Mutating a minibinder against a DUF1694 domain-containing protein

The target was a DUF1694 domain-containing protein from Desulfovibrionaceae.

Target sequence: MFPSKGGIERMTMEADFLEDEHLEAESIKKEHRRLTEQFLADVKATFGSPHGKRIFTFLLEQGGVNAVLYSKDADIYRNVAVHDFVVENVLAPVVTADEEIYLSIIRERAEKLRNEEDKKNE

Starting binder sequence: SEADHLRGYIGFLERQRDNVPDRYRQLGLSAGEARPIVDMLNQLIDMLKEDLAEQEEIEAAEAS

Here is the predicted structure of the unmutated complex.
Amino acid sequence: MFPSKGGIERMTMEADFLEDEHLEAESIKKEHRRLTEQFLADVKATFGSPHGKRIFTFLLEQGGVNAVLYSKDADIYRNVAVHDFVVENVLAPVVTADEEIYLSIIRERAEKLRNEEDKKNE
Amino acid sequence: SEADHLRGYIGFLERQRDNVPDRYRQLGLSAGEARPIVDMLNQLIDMLKEDLAEQEEIEAAEAS
Repeated sequence: MFPSKGGIERMTMEADFLEDEHLEAESIKKEHRRLTEQFLADVKATFGSPHGKRIFTFLLEQGGVNAVLYSKDADIYRNVAVHDFVVENVLAPVVTADEEIYLSIIRERAEKLRNEEDKKNE
Repeated sequence: SEADHLRGYIGFLERQRDNVPDRYRQLGLSAGEARPIVDMLNQLIDMLKEDLAEQEEIEAAEAS
């Protein structure tokens, strides 16, 4: 048995194994990117409509997002599990998919608050 | 399609709901502590399934 043939087969098998592992790793990364892009498209479509924005606003209120600035009721914040769910699974995905969905709601709220202050100062 | 996107997000929420008991168990929390999250998820899923049914009717009408 020639050592060179055995050496060539082992080198070829090692190269094939390393290339197969790399190709599998690249395939997994591509599938993760595809799934992420699909998820963000789903999020954008779900919450981008006027109706979807009302649901989003409702969820932010249920999760107490930004409520520290507005609420004096400690019971609202004791449901940390709901808050963390909303932040991770609603707010962050919405901002990542299309931050304009979130920013438009914030701008509308700010304009409403300014209008209310202007009425008080008249 | 809009219906396809809604199905995708609803499926995501259903998977999150199904994982909540195991996640709480791994953290040493009781099933009672998981109840508010599961209830909110079921309510949201039901709301979005109503939206999906409405969107499916719209898309069926457009296809005819």

Every structure and binding outcome here came from computation rather than experiment.

In the first trial, Y9M and F12M made the binder's predicted binding far worse. On its first helix, Y9 had rested against the target's F39, V43, T46 and F47 and hydrogen-bonded to the N89 backbone, while F12 had met target F39 and N89. With flexible methionines replacing both rings, no reliable bound arrangement emerged. The loss could not be assigned to either mutation alone.

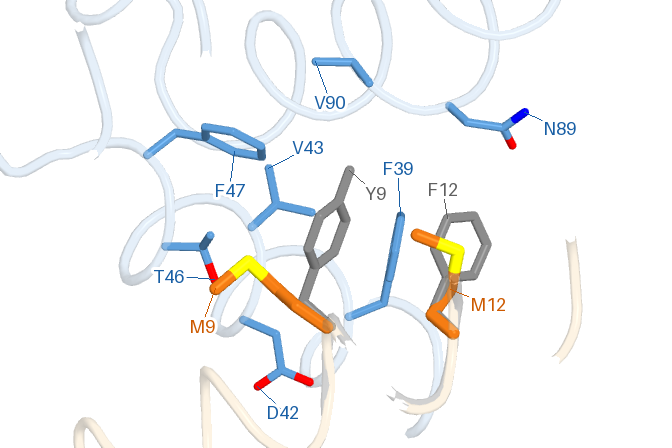
Y9M and F12M near target F39, V43, T46, F47 and N89, with old side chains gray, new ones orange and target residues blue. In every panel, a dashed line is a polar contact in that particular model; only those that persist from model to model count as bonds in the text.

The starting binder was next modified through H5Y and Y9Q, and its predicted affinity fell sharply. H5, also on the first helix, had touched the target's A41, D42 and A45 and hydrogen-bonded to D42. Tyrosine needs more room than histidine, and glutamine is a polar substitute for a ring among largely nonpolar neighbors. Either might have mattered, but the complex was too uncertain to tell.

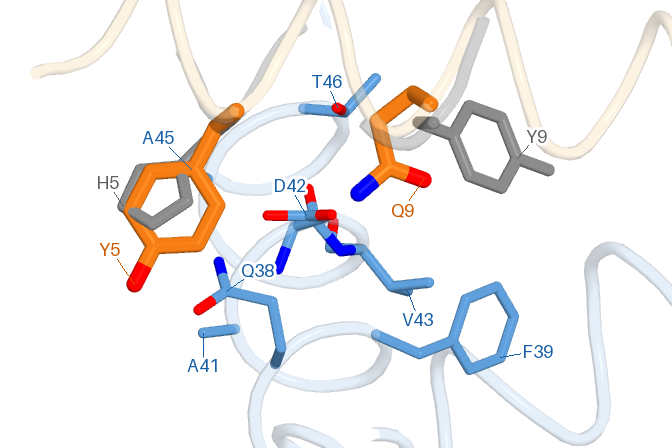
H5Y and Y9Q, overlaid on the earlier pose, near target A41, D42, V43 and T46.

For the variant with E2A and H5S, predicted affinity declined steeply, again without a dependable placement on the target. The binder's E2 had only grazed target A45, whereas H5 had supplied both packing and a hydrogen bond. The short serine was therefore the likelier culprit, although it was not tested separately.

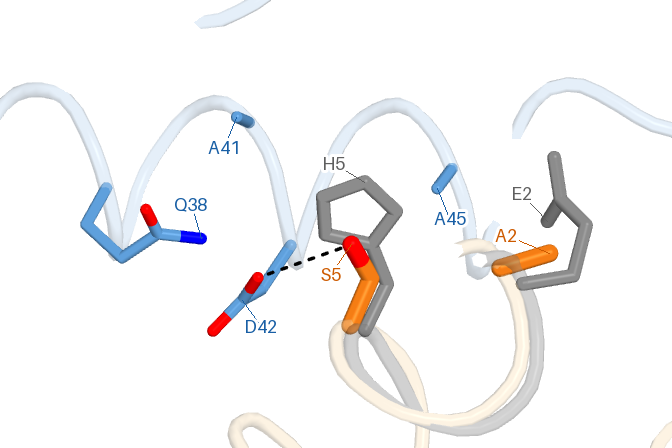
E2A and H5S beside target A41, D42 and A45.

F12A on its own made the binder bind far worse in the prediction. Alanine keeps only a methyl group where the phenyl ring had met target F39 and N89, and the variant could not be placed with confidence. This single change suggested that the interface relied on the ring.

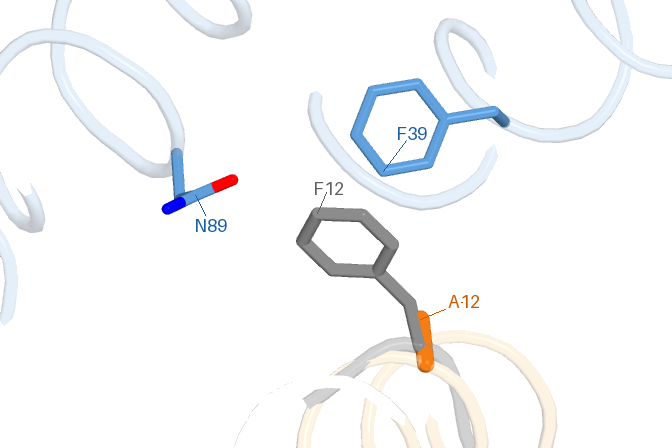
F12A, overlaid on the earlier pose, near target F39 and N89.

With L29K, the binder's predicted affinity rose. This position lies in the loop between the helices, and neither leucine nor lysine made lasting contact with the target. Lysine generally suits a water-exposed site, but the contacts did not explain the gain. The L29K variant became the best design so far.

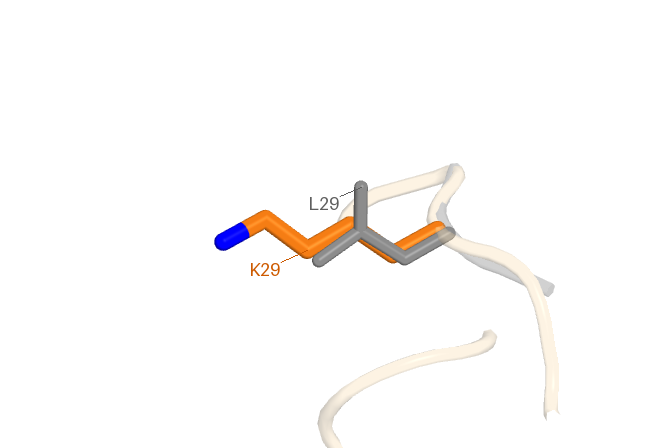
L29K, with no target residue near enough to be drawn.

For F12R and L41R, added to that design, predicted affinity dropped heavily and no credible complex formed. F12 had lain against target F39 and N89, and L41, on the binder's second helix, against target F85. Burying charged arginines beside aromatic rings could be costly, though losing F12 might have been enough by itself.

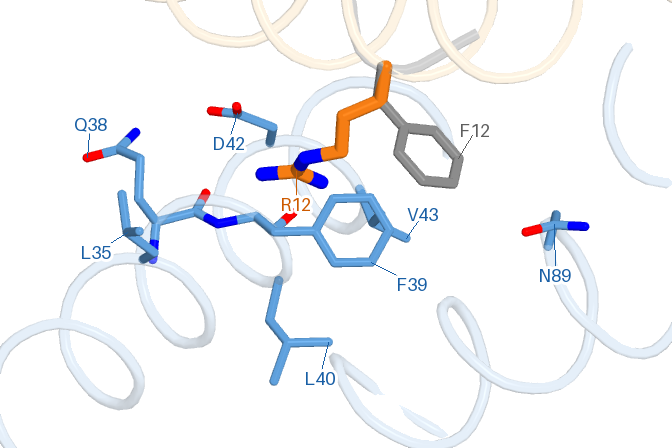
F12R, overlaid on the earlier pose, near target F39, D42, V43 and N89.

Q16H and D51S made predicted binding worse. Histidine at binder position 16 touched target F85, as glutamine had. On the second helix, D51 had packed against and hydrogen-bonded to the target's H51, but serine merely brushed target H51 and I55. The binder's M40 also gained target V82, while its P36 lost target N79. The missing hydrogen bond was a plausible cause, though the pair left that unproven.

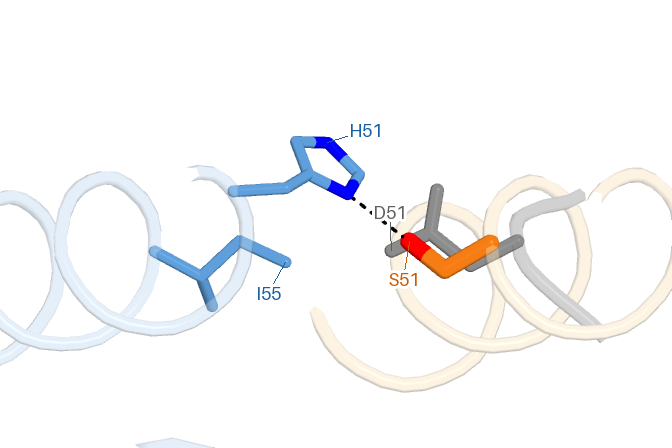
D51S beside target H51 and I55.

When the binder was modified through P36L, its predicted affinity held about steady. Proline, on the second helix, had touched target N79, and the longer leucine reached target R78 and V82 instead. The binder's M40 picked up target V82, while its F12 lost target N89. These exchanges may have balanced out, and the mutation was not kept.

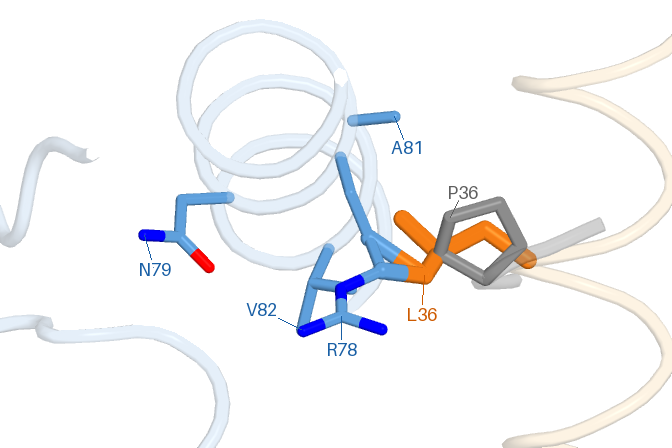
P36L among target R78, N79, A81 and V82.

For the L41M variant, predicted affinity declined. Methionine still met target F85, but the nearby packing changed. The binder's M40 traded target V86 for V82, its P36 lost target N79, and its Q43 lost target F58. Branched leucine may have supported the fit of this helix better than a more flexible chain did.

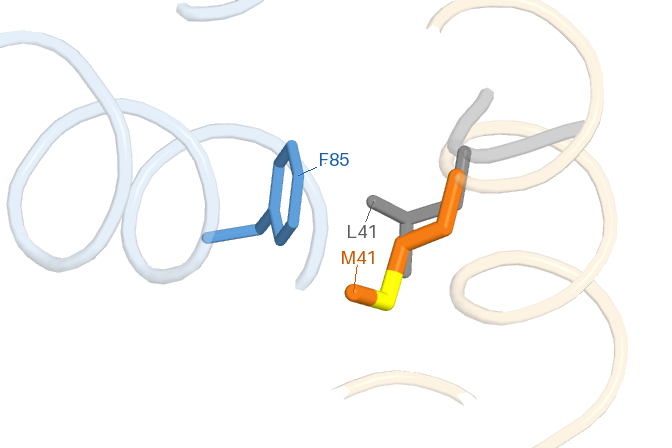
L41M against target F85.

R23Q and I37V together made the binder bind better in the prediction. Position 23, on the first helix, had no persistent target contact before or after. On the second helix, valine kept isoleucine's contacts with target A81, V82 and F85, so a smaller branched side chain could serve this nonpolar patch. The contacts did not reveal which mutation helped. Both joined L29K in the best design so far.

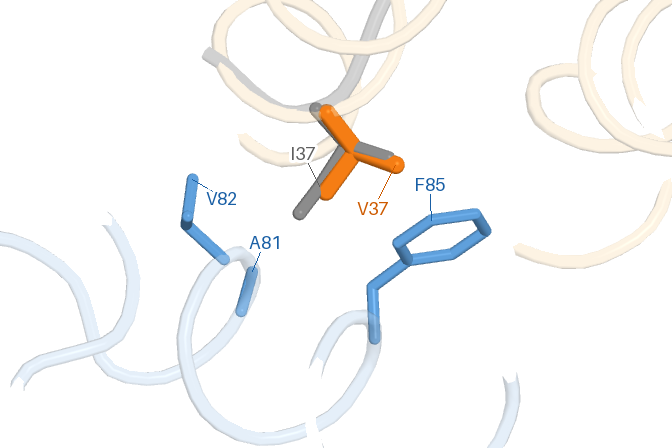
I37V against target A81, V82 and F85.

That design was modified through Y9F and M40V, and its predicted affinity fell a long way, leaving no trustworthy pose. Phenylalanine lacks the hydroxyl with which Y9 could bond to the target's N89 backbone. Valine is shorter and less suited to a helix than M40, which had spanned target L59, F85 and V86. Either change could have been responsible.

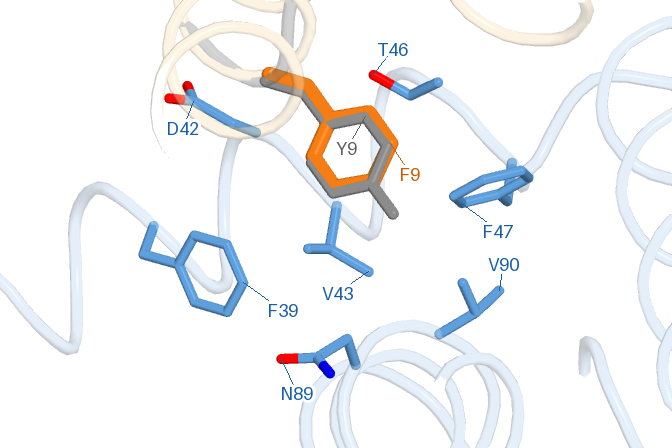
Y9F near target F39, V43, T46, F47 and N89.

For the F12L variant, predicted affinity declined severely, and the binder's position was again uncertain. Leucine is hydrophobic, but it cannot reproduce the flat face that F12 had offered to target F39 and N89. Taken with F12A, this suggested that the site needed the ring's size or shape as well as its nonpolar character.

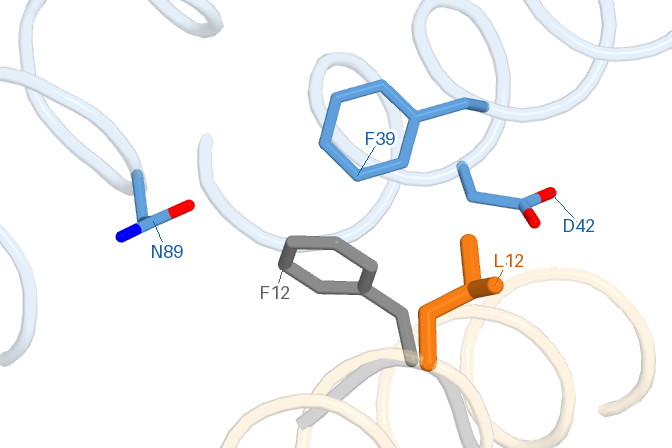
F12L, overlaid on the earlier pose, near target F39, D42 and N89.

L44A made the binder's predicted binding far better. Alanine, on the second helix, still touched target L59, as leucine had. The binder's M40 gained target Q62 and V82, and its Q16 gained target F85, although its L48 lost target T46. The smaller, helix-favoring residue probably relieved crowding and let its neighbors settle against the target. L44A was carried forward into the best design so far.

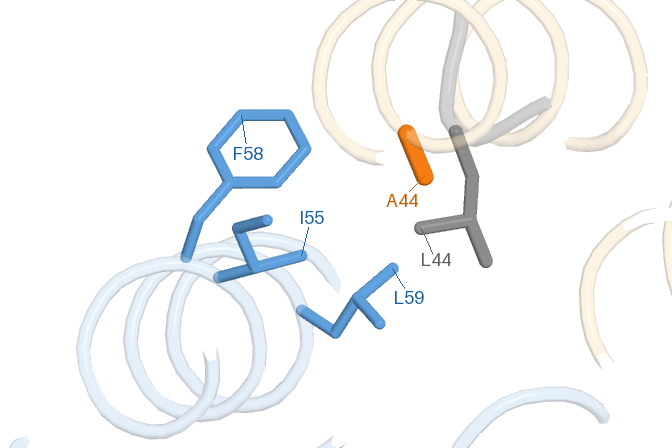
L44A beside target I55, F58 and L59.

The binder, now carrying A44, was again modified through F12L, and its predicted affinity fell sharply. This time a pose could be read. Leucine had left target F39 and N89 and only skimmed T46, while the binder's H5 lost target A41 and D42, including the hydrogen bond. A new salt bridge between binder D51 and target R54 did not compensate. The ring apparently still mattered for seating the first helix.

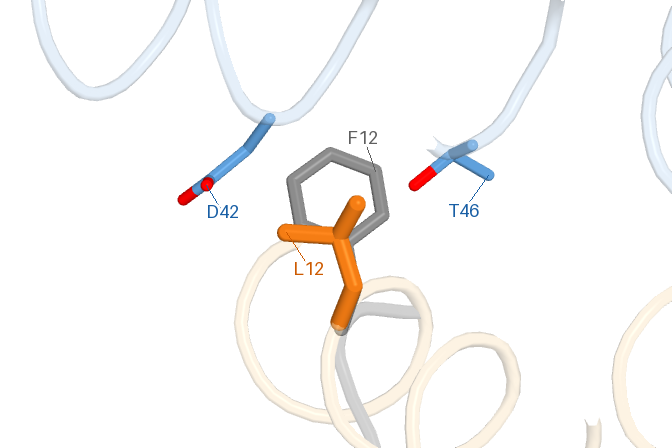
F12L near target D42 and T46, with the old binder overlaid on the new pose.

For the variant with Y9A and E33Q, predicted affinity held roughly steady. Of tyrosine's target partners, alanine kept only T46, and the hydrogen bond to N89 disappeared. Q33, on the second helix, lightly touched target A81, where glutamate had made no lasting contact. The binder shifted, bringing its L6 onto target H51 and its F12 onto target D42 and V43, while its H5 let go of target A41 and D42. Neither mutation was kept.

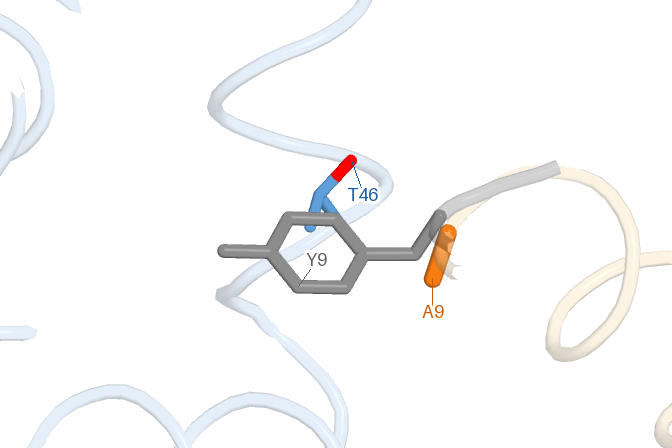
Y9A near target T46, with the old binder overlaid on the new pose.

Y9A alone made the binder bind no differently, or nearly so, in the prediction. Alanine again touched just target T46, and the shift brought the same gains at binder L6 and F12 and the same losses at H5. E33Q was thus unnecessary for the rearrangement, in which F12 seemed to take over part of tyrosine's role. Y9 stayed, but it had proved replaceable in this design, a caution against blaming it alone for the earlier paired losses.

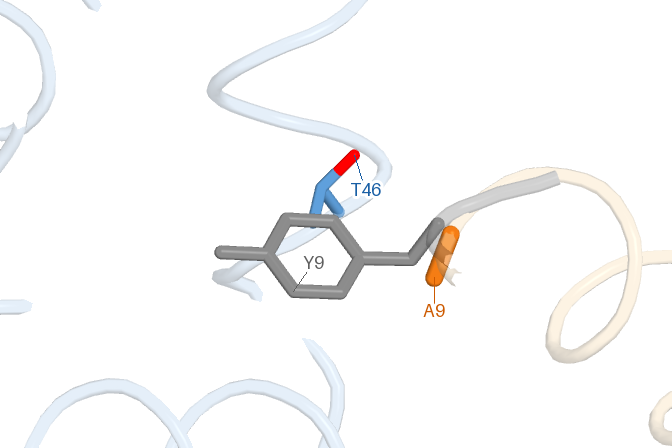
Y9A alone near target T46, with the old binder overlaid on the new pose.

With Y9P and L48K, the binder's predicted affinity fell steeply, and no convincing complex remained. Proline removes the ring, as alanine had, but also tends to disrupt a helix. Lysine put a charge where L48, on the second helix, had lain against the nonpolar target I55. Both were plausible liabilities, and the trial did not separate them.

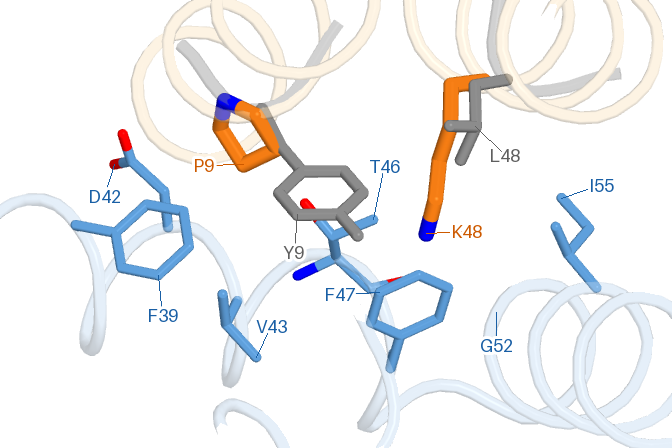
Y9P and L48K, overlaid on the earlier pose, near target F39, T46, F47 and I55.

The best design overall carried R23Q, L29K, I37V and L44A. It had a confidently modelled interface and was predicted to bind far better than the starting binder.

Final binder sequence: SEADHLRGYIGFLERQRDNVPDQYRQLGKSAGEARPVVDMLNQAIDMLKEDLAEQEEIEAAEAS

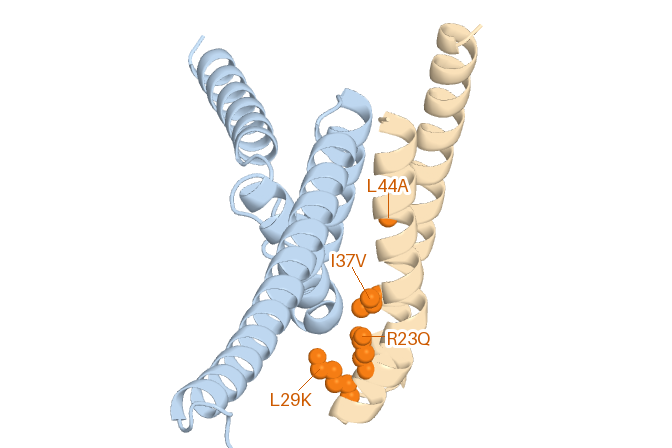
The final complex, with the target pale blue, the binder pale orange and the side chains that differ from the start as orange spheres.

The predictions favored a binder that covered the target's largely nonpolar helical surface without crowding it. On the first helix, the clearest requirement was phenylalanine at binder position 12, against target F39 and N89, where both alanine and leucine were costly. Y9 covered target F39, V43, T46 and F47 and bonded to the N89 backbone, while H5 bonded to target D42. A shifted pose could do without those hydrogen bonds once A44 was present, but it offered no advantage.

On the second helix, the predictions favored a small alanine at position 44, facing target L59, and leucine over methionine at 41, facing target F85. Around them, the best design used a compact valine at 37 against target A81, V82 and F85, and a long methionine at 40 reaching target L59, Q62, V82, F85 and V86. The binder's M47 and L48 covered target I55, and its D51 met target H51. Away from the interface, lysine was preferred to leucine at loop position 29.

The changes most clearly to avoid were removing the ring at binder position 12 and restoring leucine's bulk at 44. Charges at 41 or 48, proline at 9, valine at 40, serine at 5 or 51, and tyrosine at 5 also looked unfavorable in the predictions, though each was seen only alongside another mutation.